Reshaping a nanobody against a putative DUF72 protein

A phenylalanine lies on a strand at this binding site, with a helix of mixed oily and acidic residues nearby. It belongs to the target, a putative DUF72 protein from Nitrososphaerota, of which the sequence here may be one domain.

Target: MTKGTFYGMVKATPDSFEFSIKVPETVTYMKRLDARKHATVSFNEFLDKISPLKDANKLGAILIQLPPSFSVDEFWQVEGFLERLPIGYEYALEFRYPS

Starting nanobody: DVQLVESGGGLVNPGGSLRLSCAASGRTFDISPMGWFRQAPGKEREFVVAIFEGGATYDAVSLEGRFTISRDNAKNTVYLQINSLRPEDTAVYYCASTNSNRIRLNNMERSFDYWGQGTLVTVSS

Every structure and outcome below is computed, and none has been confirmed by experiment. Numbering runs sequentially along each chain, without an antibody scheme. Substitutions are always in the binder, and each variant is built on and compared with the incumbent, the best design so far.

Problem. Binder Phe52, in CDR2, rests against target Phe95. How would binding shift with p.Phe52Pro?

Solution. It is predicted to weaken greatly, and the starting design stays. No reliable pose emerges. Proline restricts the backbone and lacks an amide hydrogen, so it may distort CDR2.

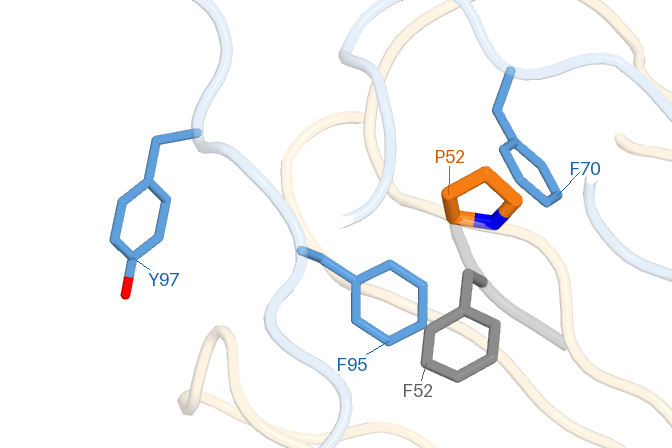
The p.Phe52Pro site with target Phe70, Phe95 and Tyr97, showing the old side chain in gray, the new in orange and target residues in blue. Throughout, dashed lines are the polar contacts of just the one model drawn; the text follows the consensus of the predictions, so the two can differ.

Problem. Binder Gly54 in CDR2 has no steady contact, while Asn106 in CDR3 hydrogen-bonds to the backbone of target Tyr89 and Tyr91 and leans on Glu90. Is the binder improved by p.Gly54Arg with p.Asn106Ser?

Solution. It appears not; predicted binding worsens, and the model cannot place the binder confidently. Serine may be too short for those bonds, or arginine too bulky.

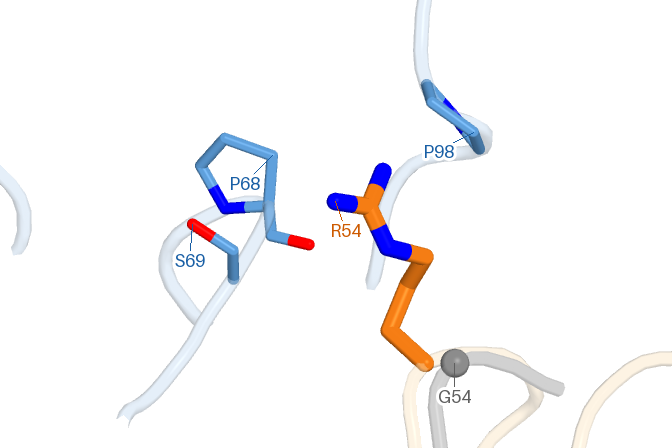
The p.Gly54Arg site with target Pro68, Ser69 and Pro98.

Problem. In CDR2, binder Phe52 touches target Phe95, and Ala56 touches Phe70 and Phe75. Is p.Phe52Gly with p.Ala56Phe beneficial, detrimental or neutral?

Solution. Beneficial, by prediction, and both are kept. Gly52 only grazes target Phe95, but Phe56 reaches Leu66, Phe70, Phe75, Val78, Glu79, Leu82 and Phe95. The ring plausibly fills a largely hydrophobic hollow, although neither substitution is tested alone.

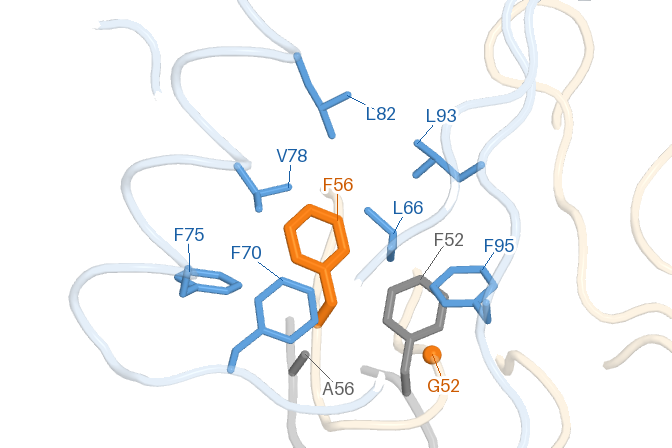
The p.Ala56Phe and p.Phe52Gly sites with target Leu66, Phe70, Phe75, Val78, Leu82, Leu93 and Phe95.

Problem. Binder Ile31, in CDR1, lies against target Tyr97. What happens to binding with p.Ile31Arg?

Solution. It would probably not shift, and the incumbent stays. Arg31 also lies against Tyr97, so its aliphatic stem may stand in for isoleucine in this setting.

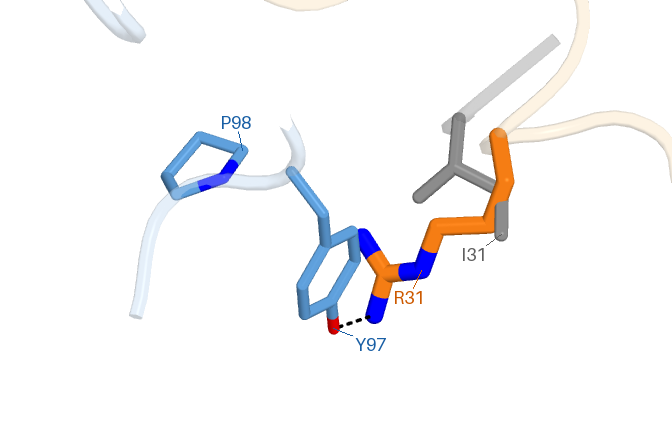
The p.Ile31Arg site with target Tyr97 and Pro98.

Problem. Binder Gly54 now brushes target Pro68 and Phe70, and Asn106 still bonds to the Tyr89 and Tyr91 backbone. Do p.Gly54Arg and p.Asn106Leu improve the binder?

Solution. It appears not; modelled binding is far worse, with no trustworthy pose. Leucine's side chain cannot hydrogen-bond, though the arginine may share the blame.

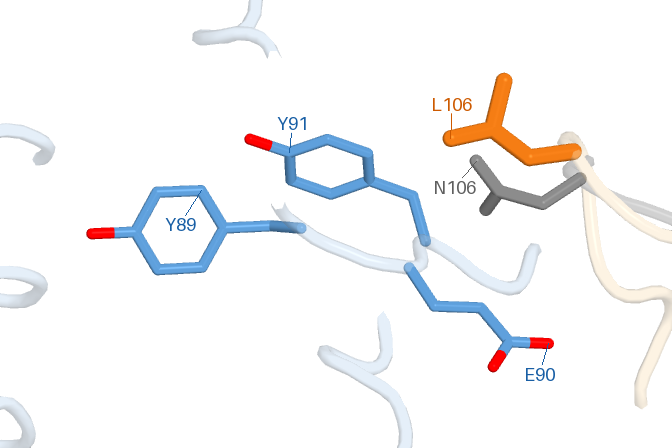
The p.Asn106Leu site with target Tyr89, Glu90 and Tyr91.

Problem. In CDR3, binder Leu105 pairs its backbone with target Tyr91 and touches Tyr91 and Leu93, next to the bonds made by Asn106. Which label fits p.Leu105Phe with p.Asn106Leu: beneficial, detrimental or neutral?

Solution. Strongly detrimental in the prediction, which again finds no dependable pose. This failure needs no Arg54, which raises suspicion about losing Asn106, but the larger Phe105 could also crowd the target strand.

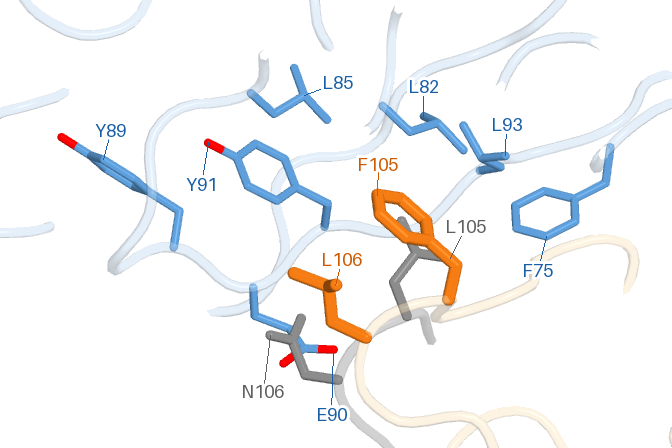
The p.Leu105Phe and p.Asn106Leu sites with target Phe75, Leu82, Leu85, Tyr89, Glu90, Tyr91 and Leu93.

Problem. Binder Ile31 touches target Tyr97, and Phe56 sits between the target's helix and strand. How would binding respond to p.Ile31Phe with p.Phe56Pro?

Solution. It would likely weaken sharply. Phe31 keeps the Tyr97 contact. Pro56 touches target Leu66, Pro68, Phe70 and Phe95 but misses Phe75, Val78, Glu79 and Leu82, so losing the helix is the likelier cause.

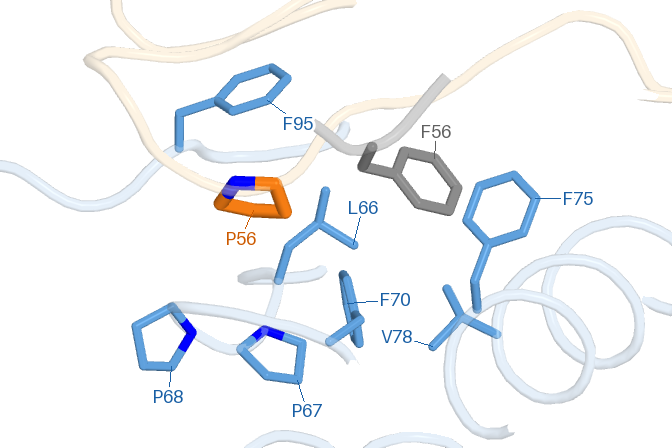
The p.Phe56Pro site with target Leu66, Pro67, Pro68, Phe70, Phe75, Val78 and Phe95.

Problem. Binder Gly52 scarcely reaches target Phe95, and Asn107 in CDR3 has no steady partner. Is the binder improved by p.Gly52Trp with p.Asn107His?

Solution. It appears so in the model, and both carry forward. Trp52 covers target Leu93 and Phe95, His107 hydrogen-bonds to Glu90, and binder Asn101 gains a bond to Glu94. Phe56 lets go of target Leu66 and Phe70. The added ring and the new polar bonds could both contribute.

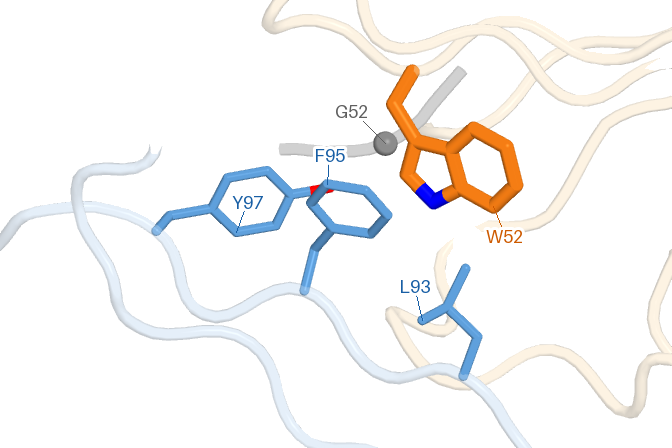
The p.Gly52Trp site with target Leu93, Phe95 and Tyr97.

Problem. Binder Pro33 in CDR1 has no steady contact, while Arg102 in CDR3 lies on target Leu63, Ala92 and Glu94 and forms a salt bridge with Glu94. Is p.Pro33Thr with p.Arg102Met beneficial, detrimental or neutral?

Solution. Neutral, as computed, so neither is kept. Thr33 finds no partner, and Met102 touches the same residues as arginine without the charge. The salt bridge therefore seems dispensable.

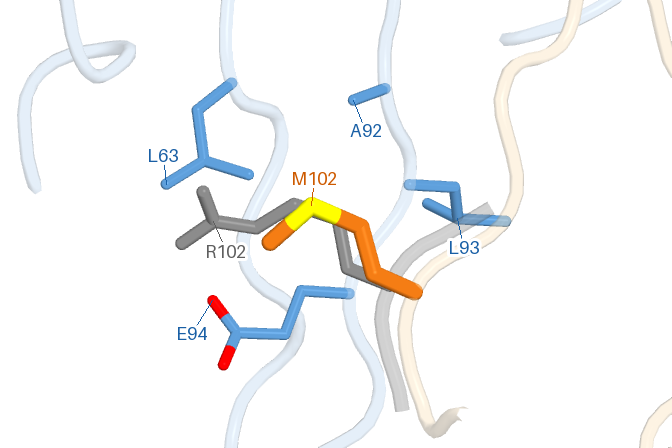
The p.Arg102Met site with target Leu63, Ala92, Leu93 and Glu94.

Problem. Binder Asn106 bonds to the backbone of target Tyr89 and Tyr91, beside Glu90. How would binding shift with p.Asn106Asp?

Solution. It would likely weaken. Asp106 loses those bonds and sets a negative charge near Glu90, while the bonds from binder His107 to Glu90 and Asn101 to Glu94 also vanish. Aspartate has nearly the same shape but no side-chain donor, suggesting that the amide matters, which also fits the serine and leucine variants.

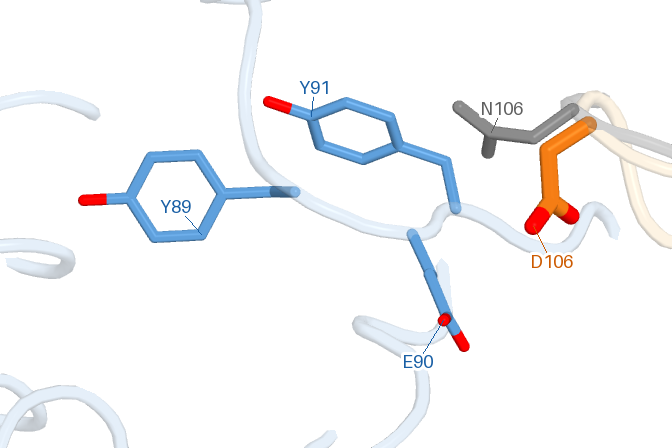
The p.Asn106Asp site with target Tyr89, Glu90 and Tyr91.

Problem. Binder Ser32 in CDR1 grazes target Tyr97, Trp52 covers Leu93 and Phe95, and Gly55 in CDR2 grazes Phe75. Do p.Ser32Leu, p.Trp52Val and p.Gly55Leu together improve the binder?

Solution. It appears not; expected binding worsens. Neither leucine gains a firm contact, and Val52 keeps Phe95 but loses Leu93. The smaller side chain at 52 may cover too little of the strand, though its share is uncertain.

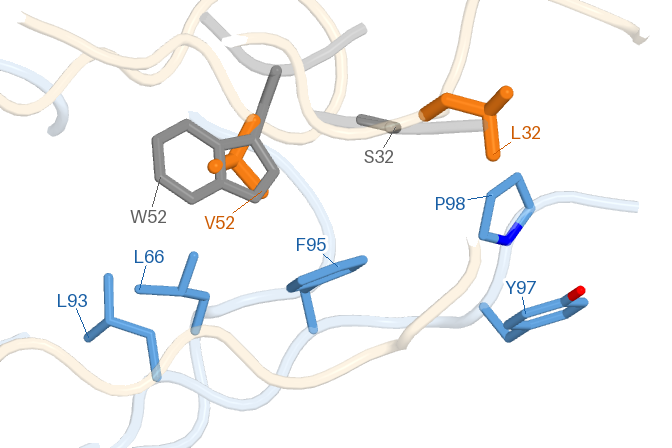
The p.Trp52Val and p.Ser32Leu sites with target Leu66, Leu93, Phe95, Tyr97 and Pro98.

Problem. Binder Trp52 still spans target Leu93 and Phe95. Choose a label for p.Trp52Gln alone: beneficial, detrimental or neutral.

Solution. The prediction is strongly detrimental. Gln52 touches only Phe95, and binder Asn101 loses its bond to target Glu94. A polar amide is probably a poor cover for this oily patch.

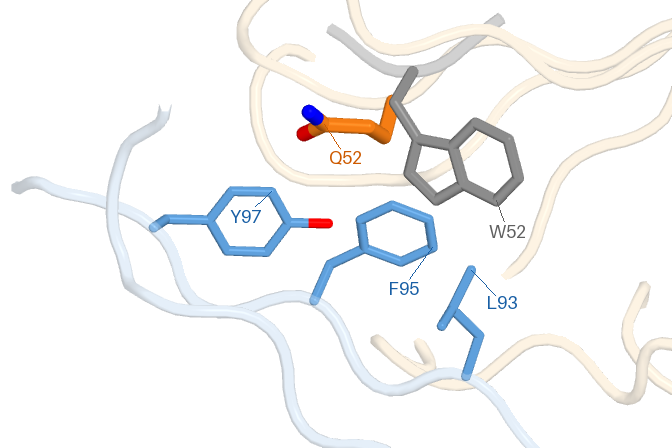
The p.Trp52Gln site with target Leu93, Phe95 and Tyr97.

Problem. Binder Glu53, in CDR2, has no steady contact in the incumbent. What would p.Glu53Val do to binding?

Solution. It would probably strengthen, and this variant becomes the incumbent. Val53 settles against target Tyr97, binder Phe56 gains Leu82 and Leu93, and Leu105 gains Leu82, although Asn101 loses its bonds to Glu94 and Phe95. A small hydrophobic group seems to suit the tyrosine ring better than a carboxylate does.

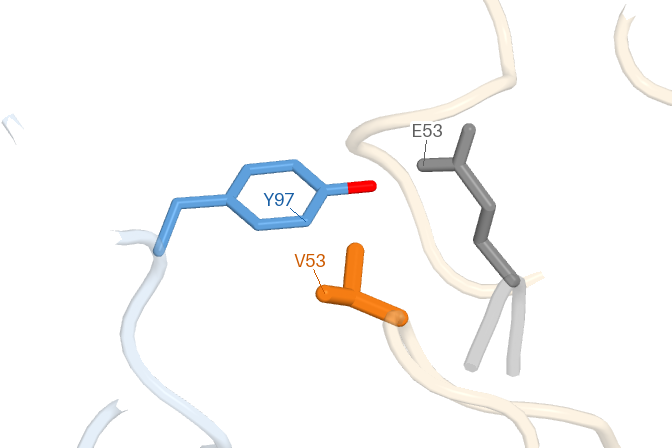
The p.Glu53Val site with target Tyr97.

Problem. Binder Trp52 now hydrogen-bonds to the backbone of target Leu93, besides covering Leu93 and Phe95. Is the binder improved by p.Trp52Phe?

Solution. It appears not; computed binding worsens. Phe52 touches only Leu93 and has no ring nitrogen to donate the bond. Binder Phe56 also slips off target Glu79, Leu93 and Phe95, so the cost may lie partly in rearranged neighbors.

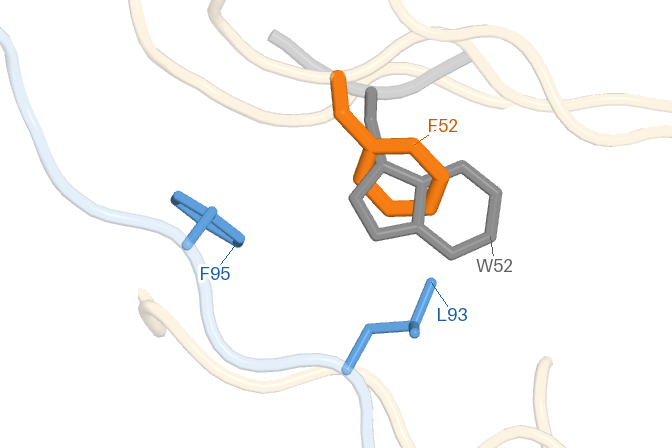
The p.Trp52Phe site with target Leu93 and Phe95.

Problem. Binder Ile31 now has a backbone hydrogen bond to target Tyr97 as well as resting on it. In this incumbent, is p.Ile31Arg beneficial, detrimental or neutral?

Solution. Detrimental, the model says. Arg31 leaves Tyr97 and only brushes target Ser99. The substitution was neutral earlier, perhaps because the Tyr97 contact survived then.

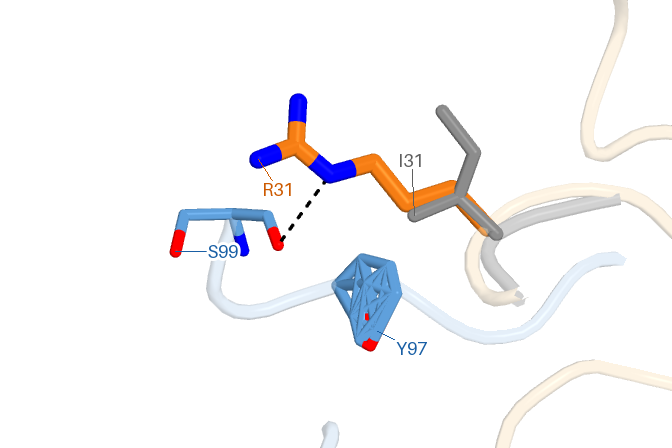
The p.Ile31Arg site with target Tyr97 and Ser99.

Problem. Binder Trp52 holds target Leu93 and Phe95. In CDR3, Arg102 lies on target Leu63 and Ala92 and bridges to Glu94, and Arg104 bridges to Glu90. How would binding shift with p.Trp52Phe, p.Arg102Ala and p.Arg104Tyr?

Solution. It would probably strengthen, and all three are kept. Phe52 touches both Leu93 and Phe95, Ala102 touches Glu94, and Tyr104 lies on target Ala61 and Ala92. Both salt bridges are gone. Since p.Trp52Phe alone was unfavorable, the CDR3 pair likely drives the gain, perhaps with alanine making room for tyrosine.

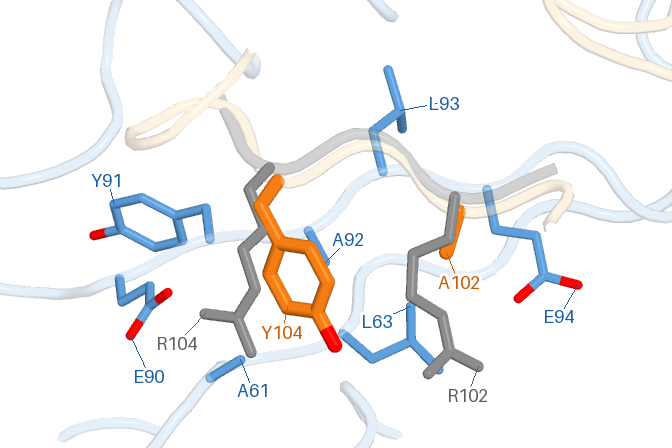
The p.Arg102Ala and p.Arg104Tyr sites with target Ala61, Leu63, Glu90, Tyr91, Ala92, Leu93 and Glu94.

Problem. In CDR3, binder Asn101 and Ala102 touch target Glu94, and Tyr104 covers Ala61 and Ala92. Do p.Asn101Ala, p.Ala102Arg and p.Tyr104Gly improve the binder?

Solution. It appears not; predicted binding falls steeply. Ala101 makes a backbone bond with target Phe95 and Arg102 restores the Glu94 salt bridge, but Gly104 merely skims Tyr91 and Ala92. Binder Phe56 also loses Glu79, Leu93 and Phe95. The bridge apparently cannot repay the lost packing.

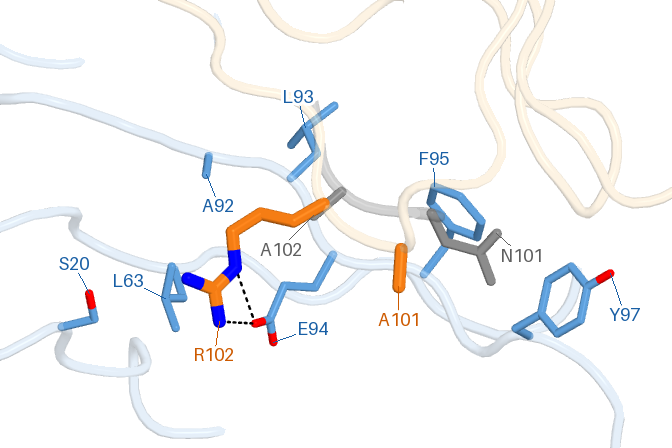
The p.Ala102Arg and p.Asn101Ala sites with target Ser20, Leu63, Ala92, Leu93, Glu94, Phe95 and Tyr97.

Problem. Binder Tyr58 in CDR2 rests on target Leu82, and Leu105 touches Leu93 while pairing with the Tyr91 backbone. Is p.Tyr58Lys with p.Leu105Ile beneficial, detrimental or neutral?

Solution. Heavily detrimental, by prediction. Lys58 has no steady contact, whereas Ile105 keeps leucine's contacts and adds packing on Tyr91. Uncovering Leu82 is the more visible loss, but isoleucine's branched shape may also matter.

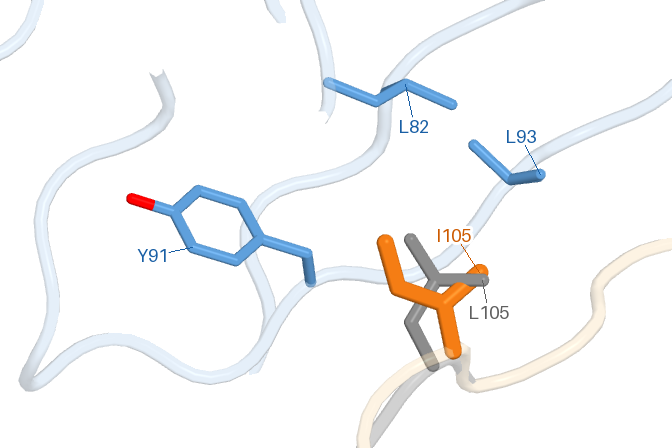
The p.Leu105Ile site with target Leu82, Tyr91 and Leu93.

Problem. Binder Gly55 lightly touches target Phe75, and Leu105 sits against Tyr91 and Leu93. How would binding shift with p.Gly55Gln and p.Leu105Met?

Solution. It would likely weaken greatly. Gln55 finds no partner. Met105 keeps the backbone bond and touches target Leu82, Leu85, Tyr91 and Leu93, but the pose moves, pulling binder Val53 off Tyr97 and Phe56 off Leu93 and Phe95. Either larger side chain might force that move.

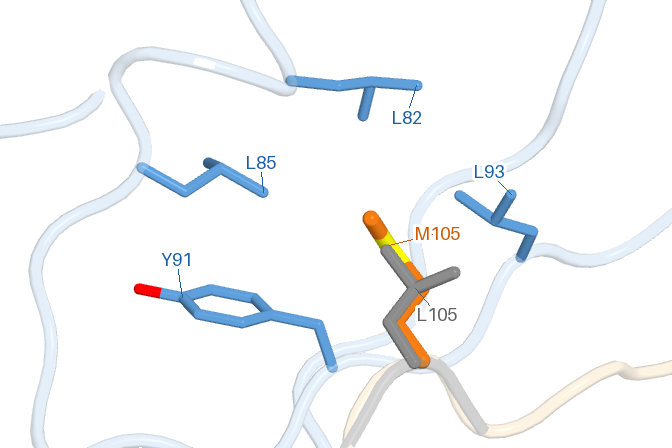
The p.Leu105Met site with target Leu82, Leu85, Tyr91 and Leu93.

The best design overall carries p.Glu53Val, p.Ala56Phe, p.Arg102Ala, p.Arg104Tyr and p.Asn107His, with position 52 back at phenylalanine. Its interface is modelled confidently, and it is predicted to bind far better than the starting nanobody.

Best design: DVQLVESGGGLVNPGGSLRLSCAASGRTFDISPMGWFRQAPGKEREFVVAIFVGGFTYDAVSLEGRFTISRDNAKNTVYLQINSLRPEDTAVYYCASTNSNAIYLNHMERSFDYWGQGTLVTVSS

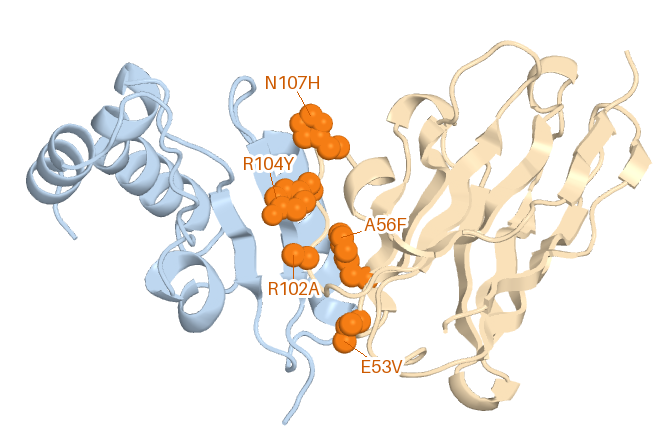
The whole final complex, with the target pale blue, the binder pale orange and side chains that differ from the start as orange spheres.

The predictions favor a binder that pairs with the target's strand and covers the hydrophobic surface beside it. Binder Ile103 and Leu105 bond backbone to backbone with target Leu93 and Tyr91, and position 106 wants asparagine's amide for the Tyr89 and Tyr91 backbone. Phenylalanine at 56 suits the hollow between the helix and Phe95. Position 52 favors an aromatic ring over Leu93 and Phe95, with the choice of ring depending on other substitutions. Val53 and Ile31 cover target Tyr97, Tyr58 covers Leu82, and Tyr104, paired with a small residue at 102, covers Ala61 and Ala92.

The predictions argue against proline at binder 52 or 56, glutamine at 52, and an acid at 53 or 106. Every variant that enlarges Gly54 or Gly55 or replaces Leu105 fares worse, though always alongside other substitutions. Despite the target's glutamates, the models favor close packing and backbone hydrogen bonds over salt bridges.